A nanobody against a bacterial glyoxalase/bleomycin resistance protein/dioxygenase

Target, a bacterial glyoxalase/bleomycin resistance protein/dioxygenase: MGSPFTTSGALSWHELTSNHCEDSITFYGEVFGWEFKTIHLGHGPYHIIENQGVAIGGITPNPCPKQTSHWTGYITVEDVDSVAIKAKSLGGELLYGPEDIPRVGRFCWIKDPQGAIIAAISYLKSAVDDDNKTV

Starting nanobody, numbered sequentially rather than by an antibody scheme: QVQLQESGGGLVQAGGSLRLSCAASRSILKNMVVNWYRQPPGMQRELVATIGFEGITDYADSVKGRFTISRDRARNTVYLQMNSLKPEDTGVYYCNAKLSFGLGLGLGDYWGQGTQVTVSS

Folding the sequences together gives this model.
């Protein structure tokens, strides 16, 4: 079984937009035994979620606290642009992208016709090789 | 590459109205949290109004009831309607757009260059 970062259709990254990141870290650390590494980006902290040494997602502050905290999944795909075109042809809406993520890959956010949101992402080979190790 | 441009500032007498616009070079504002900030002369930038990607709005106490933030998804533009303006509302107004997710990926924190609003007494 290949890595979720190289397996088409796999859920490979899980991002929590949280109104209270420290409380979320405590909660999910207790519930699932996850560990967290905080990195500081130019506009705020990002808390990488690790499971058994493998990065599986992140927690980021909610930029609009009156909006409900929520999870967004990222599905590994081979070609984000093709997925975006197909999603639109089936009644979906692109909420963001397709757009390159420097050193990581390419992604888009899709709202399906029922209003649910999911992301599609393709990873650069160099990013996957690095992700086979911790961090 | 996303660029934000504010417009609609100017000189207005107290009690008057202005409508500020924030337009993006790409069709992305419909899914972002958009903020209006202002920087009064000699003071720090302060948050004025916020609109979330689902349309939830929030305002600073100093502008509640006088300012309205709104989004035109078809024009990819966010507006700040400013009514009953006071001299205290004078400052440079900045548009800021953030993704509701993915800040940790280094994307989606965009700022305009600002537009001057001057309210004379």

All structures and outcomes described here were computed, and none was measured in an experiment.

The first variant, p.Asn31Gly in CDR1, improved predicted binding. Asn31 had rested against the target's Leu95 and hydrogen-bonded to its backbone, whereas Gly31 made a backbone-to-backbone bond with the same residue. The binder's Lys30, Met32 and Leu107 also gained packing against the target's Glu93, Tyr96 and Ile101, respectively. Removing the side chain probably let the loop settle closer to the target strand, and the mutation was kept.

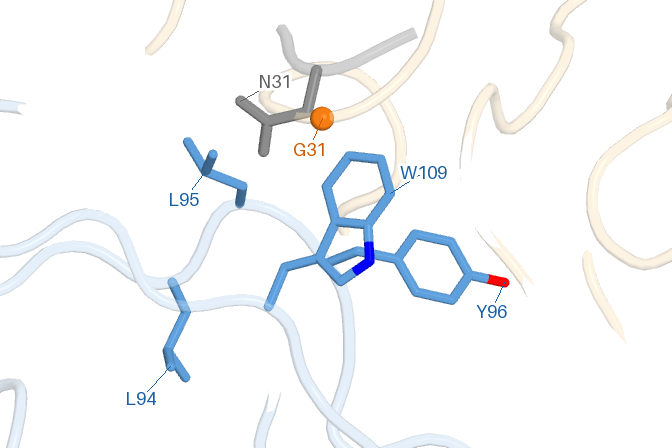
The p.Asn31Gly site, with the old side chain in gray, the new residue in orange and the target's Leu94, Leu95, Tyr96 and Trp109 in blue. In every panel, a dashed line is a polar contact in that particular model; the text counts only contacts that most of the models share.

With p.Ile28Met, also in CDR1, predicted binding was essentially unchanged. Methionine lay against the target's Tyr96 as isoleucine had, so either hydrophobic side chain seemed to serve. New contacts from the binder's Phe53 to the target's Trp109, and from Phe101 to Tyr74, brought no clear benefit, and Ile28 stayed.

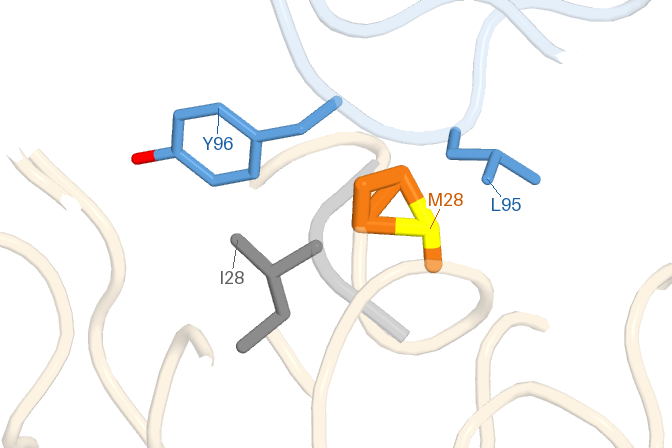
The p.Ile28Met mutation beside the target's Leu95 and Tyr96.

In CDR3, p.Leu107Ile made no real difference to predicted binding. Leucine had touched the target's Ile101 and Pro102, while isoleucine reached Phe107 instead. This looked like an even trade of hydrophobic contacts, and it was not adopted.

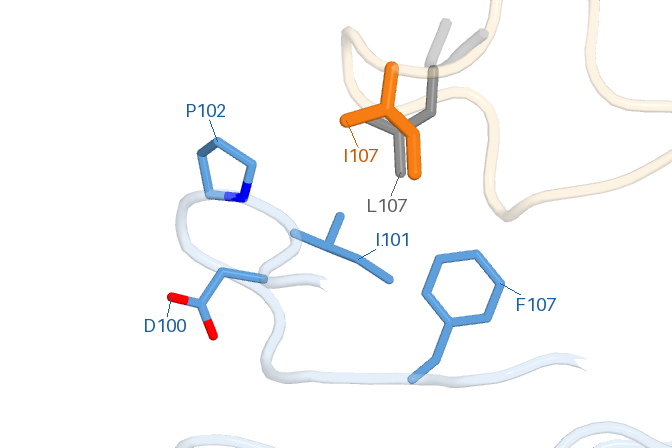
The p.Leu107Ile mutation with the target's Asp100, Ile101, Pro102 and Phe107.

Together, p.Phe53Val in CDR2 and p.Leu99Phe in CDR3 improved predicted binding. Phe53 had packed against the target's Gln67, Leu95 and Ile117, with a backbone hydrogen bond to Gln67, but the smaller valine only grazed Leu95 and Ile117. Leu99 had contacted the target's Tyr96 and Trp109, and Phe99 kept just Tyr96, an aromatic partner for its ring. The binder's Lys30 gained a hydrogen bond to the backbone of the target's Leu94, while its Met32 and Lys98 lost contacts. With so much packing given up, the contacts did not readily explain the gain, and neither mutation could be credited alone. Both entered the best design so far.

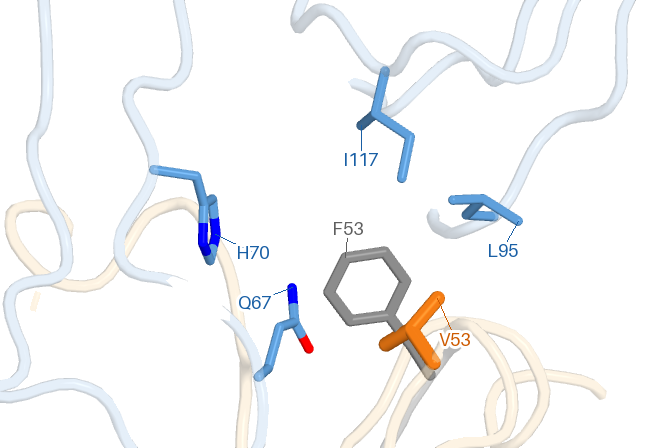
The p.Phe53Val mutation near the target's Gln67, His70, Leu95 and Ile117.

Predicted binding fell sharply with p.Ser100Leu in CDR3. Serine had made only glancing contact with the target's Thr17, Pro63 and His70, yet with leucine the nanobody could no longer be placed reliably. The light contacts may have concealed a space too tight for a branched side chain.

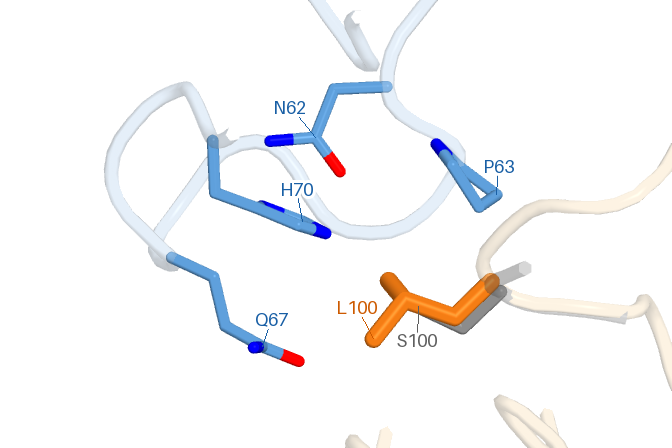
The p.Ser100Leu mutation among the target's Asn62, Pro63, Gln67 and His70.

At the same position, p.Ser100Tyr also greatly reduced predicted binding and gave no trustworthy complex. Tyrosine has a hydroxyl, as serine does, but carries it on a large ring. The two results suggested that size was the limitation here, and Ser100 remained.

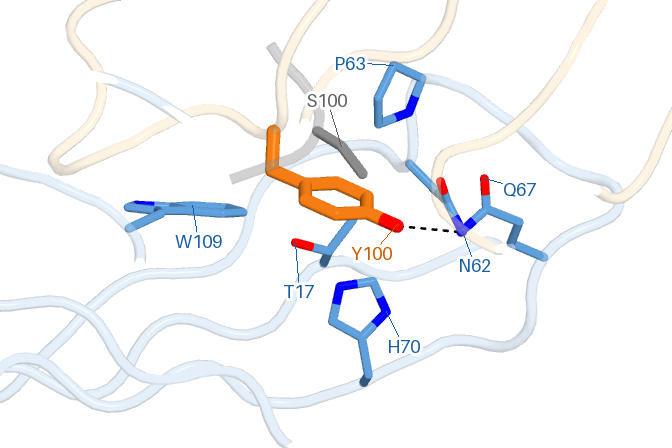
The p.Ser100Tyr mutation with the target's Thr17, Pro63, Gln67, His70 and Trp109.

Further along CDR3, p.Gly102Tyr reduced predicted binding. Tyrosine preserved the glycine's backbone hydrogen bonds to the target's Glu15 and Tyr74 and added packing against Trp13. The binder's Leu105 gained contact with the target's Val104, but its Leu103 lost a backbone bond to Glu15. The loop may have needed glycine's small size or conformational freedom more than extra packing, and Gly102 was retained.

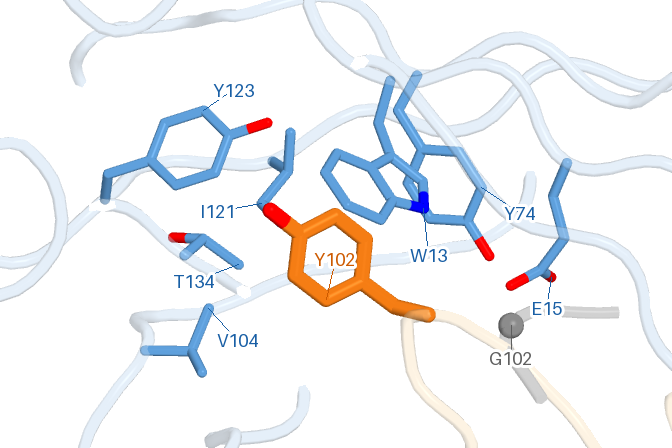
The p.Gly102Tyr mutation amid target residues including Trp13, Glu15, Tyr74 and Val104.

The CDR1 mutation p.Val33Phe caused a large reduction in predicted binding. Valine had fitted against Pro63 and Cys64 in a target loop, and phenylalanine left no dependable binding arrangement. The ring was probably too large for a contact that the compact valine already filled, so it was discarded.

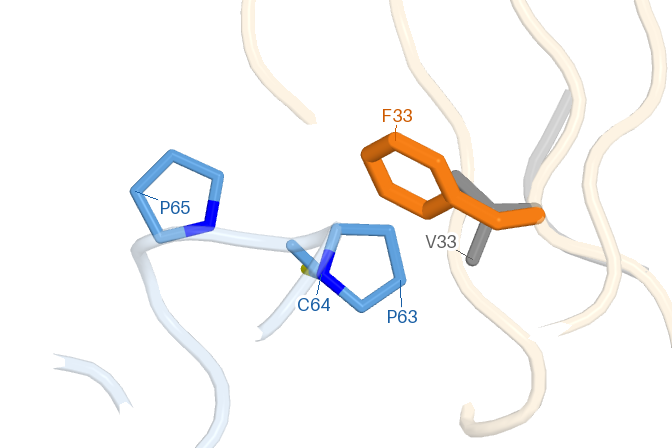
The p.Val33Phe mutation facing the target's Pro63, Cys64 and Pro65.

Predicted binding held about level with p.Leu105Phe in CDR3. Leucine had lain against the target's Ile101 and Phe107, whereas phenylalanine lay against Leu41. This part of the loop could apparently find more than one hydrophobic resting place, and Leu105 stayed.

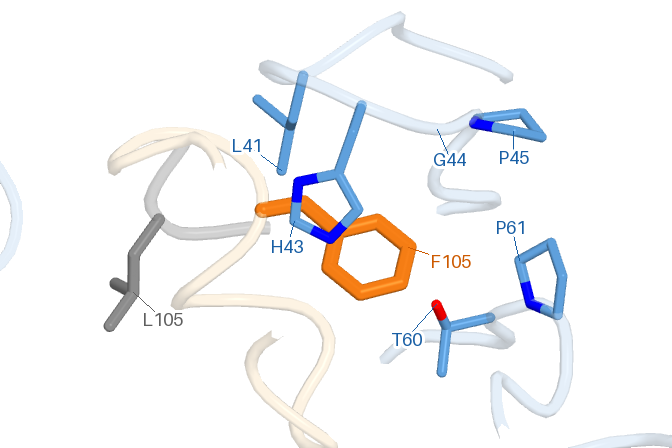
The p.Leu105Phe mutation near the target's Leu41, His43, Gly44 and Pro45, with the old binder laid onto the new pose.

The variant p.Gly102Pro reduced predicted binding. Proline packed against the target's Tyr74, Ile101 and Phe107, but the glycine's backbone bonds to Glu15 and Tyr74 disappeared. The binder's Phe99 and Leu103 gained aromatic neighbors, while its Phe101 left the target's Trp109 and its Lys30 lost the bond to Leu94. Proline restricts the backbone and has no amide hydrogen to donate. Since tyrosine had kept this position's bonds and still fared worse, the likelier shared explanation was a need for a small, flexible residue. Glycine again remained.

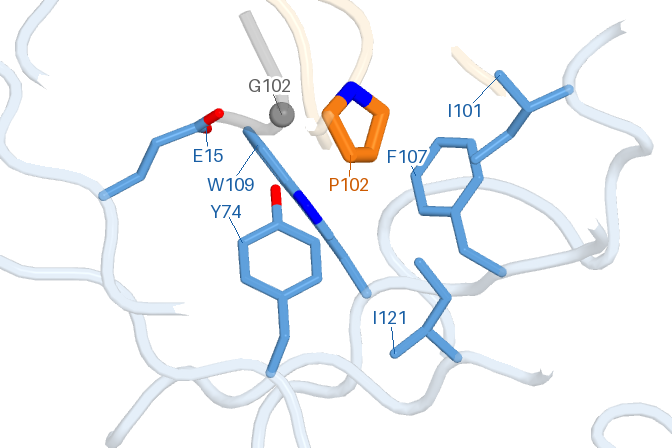
The p.Gly102Pro mutation with the target's Glu15, Tyr74, Ile101 and Phe107.

Introducing p.Gly106Arg in CDR3 improved predicted binding. Glycine had only brushed the target's Leu41 and His43, whereas arginine packed against Leu41 and Val104. It also came close to the like-charged Arg103 of the target, so the benefit more plausibly came from its long aliphatic stem than from its charge. The binder's Lys98, Leu103 and Leu105 gained packing against the target's Pro63, Phe107 and Tyr46, respectively. Although the binder's Ile28 lost contact with Tyr96 and its Leu103 lost the backbone bond to Glu15, this variant became the best design so far.

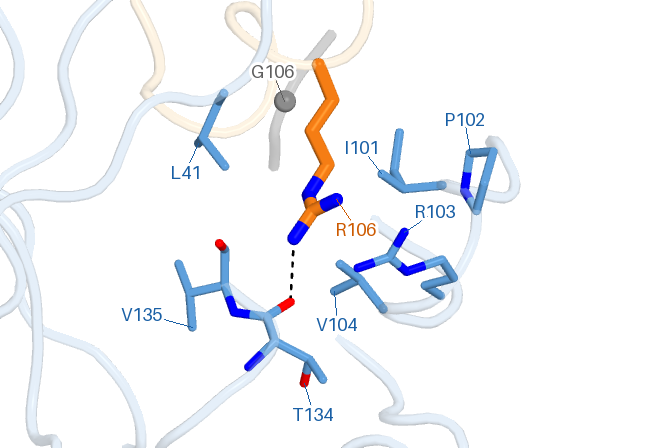
The p.Gly106Arg mutation with the target's Leu41, Ile101, Pro102, Arg103 and Val104.

Predicted binding was reduced when p.Gly104Leu and p.Leu105Gly shifted a leucine one place along CDR3. Gly104 had made no consistent contact, and Leu104 reached the target's Trp13 and Val104. Leu105, however, had by then been packing against the target's Leu41, Gly44 and Tyr46, with a backbone-to-backbone bond to His43, and Gly105 merely skimmed Leu41 and Tyr46. The binder's Leu103 regained its bond to the target's Glu15. Losing the hydrophobic anchor at 105 was a plausible cause, but the two mutations were not separated, and neither was kept.

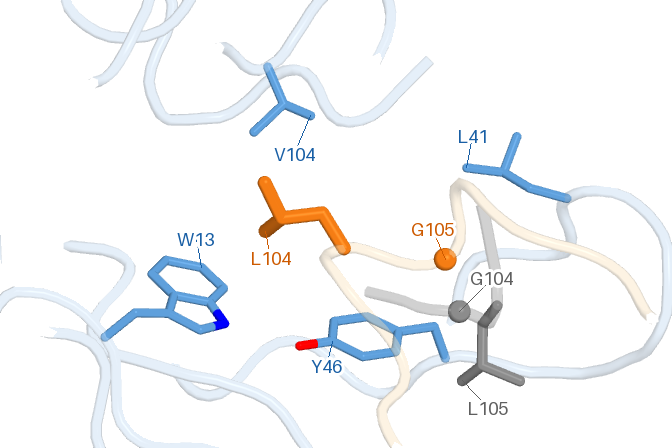
The p.Gly104Leu and p.Leu105Gly mutations near the target's Trp13, Leu41, Tyr46 and Val104, with the old binder laid onto the new pose.

The CDR3 variant p.Leu103Met left predicted binding much as it was. Methionine maintained the leucine's contacts with the target's Ile101 and Val104 and exchanged Phe107 for Val135. The patch seemed to accept either similarly sized hydrophobic residue, and leucine stayed.

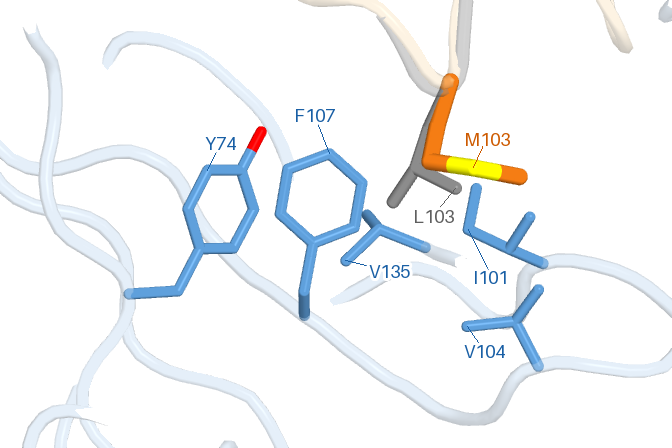
The p.Leu103Met mutation with the target's Tyr74, Ile101, Val104, Phe107 and Val135.

Pairing p.Ile56Val in CDR2 with p.Gly108Phe in CDR3 severely reduced predicted binding. Ile56 had packed along the target's Lys66 and Gln67, and Gly108 had lightly touched His43. The variant yielded no reliable placement from which to read new contacts. Replacing glycine with a ring was the more drastic change, but the shortened side chain at 56 could also have contributed. Both were dropped.

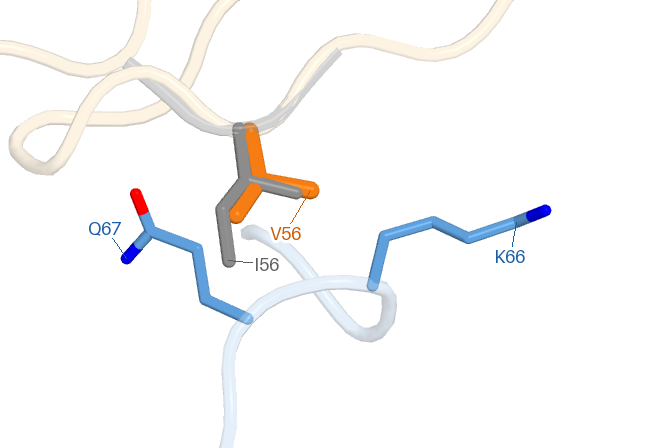
The p.Ile56Val mutation beside the target's Lys66 and Gln67.

Combining p.Leu103Met and p.Leu107Ile led to a steep drop in predicted binding. The nanobody shifted on the target. Residue 103 moved from the target's Ile101, Val104 and Phe107 to Trp13 and Tyr123, and residue 107 moved from Ile101 to His43. The binder's Arg106 gained a salt bridge to the target's Glu99, its Leu105 reached Ile101, and its Gly102 swapped a bond to Glu15 for one to Tyr74. Meanwhile, the target's Lys66 lost both its packing with the binder's Ile56 and its salt bridge with Asp58. Each mutation had been neutral alone, although p.Leu107Ile had been tried on an earlier design. Either the pairing or that changed context may have unseated the loop, and both leucines were retained.

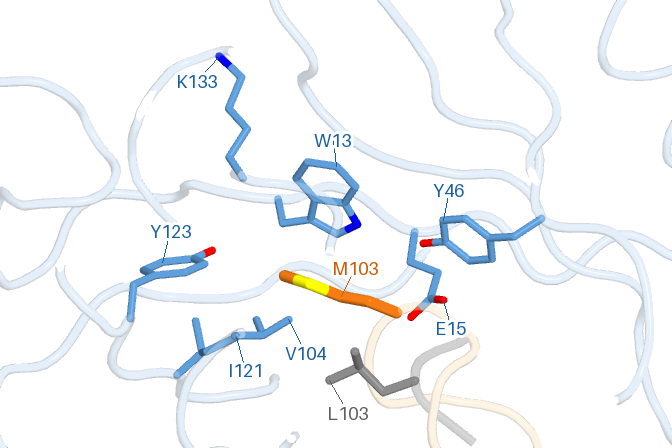
The p.Leu103Met mutation in the double variant, with target residues including Trp13, Glu15, Val104 and Tyr123.

The best design overall carried p.Asn31Gly, p.Phe53Val, p.Leu99Phe and p.Gly106Arg. Its predicted binding was greatly improved over the start, and its interface was modelled with confidence.

Final nanobody: QVQLQESGGGLVQAGGSLRLSCAASRSILKGMVVNWYRQPPGMQRELVATIGVEGITDYADSVKGRFTISRDRARNTVYLQMNSLKPEDTGVYYCNAKFSFGLGLRLGDYWGQGTQVTVSS

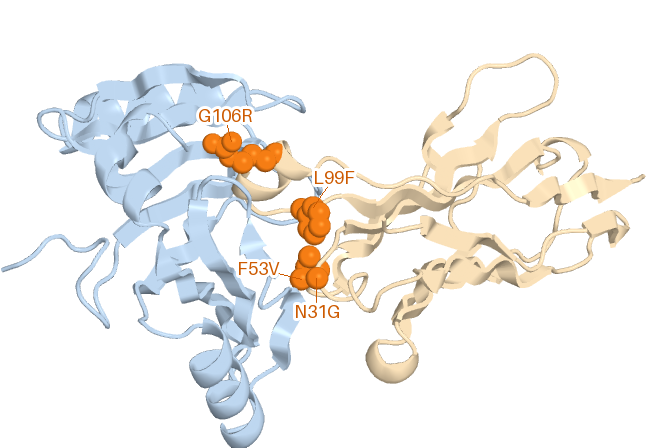
The whole final complex, with the target in pale blue, the binder in pale orange and side chains that differ from the start as orange spheres.

The predictions favored a binder that covered this target's hydrophobic surface with CDR3. Aromatic Phe99 and Phe101 met the target's Tyr96, with Phe101 extending to Phe107 and Trp109. Leucines at 103 and 107 covered the patch around the target's Ile101, while Leu105 and the long side chain of Arg106 engaged its Leu41 region. Around this core, the binder's Val33 fitted the target's Pro63 and Cys64, Val53 met Trp109, and Ile56 lay along Lys66 and Gln67. Complementary charges paired the binder's Arg26 with the target's Glu99, Lys30 and framework Arg73 with Glu93, and Asp58 with Lys66, though none of these was tested by mutation.

The predictions also favored small residues at several binder positions: glycine at 31, serine at 100, and glycine at 102, where the backbone bonded to the target's Glu15. They argued against bulk at 33 and 100, against tyrosine or proline at 102, and against moving the leucine from 105 to 104. The paired changes at 56 and 108, and at 103 and 107, were also best avoided, the latter even though each had looked harmless alone.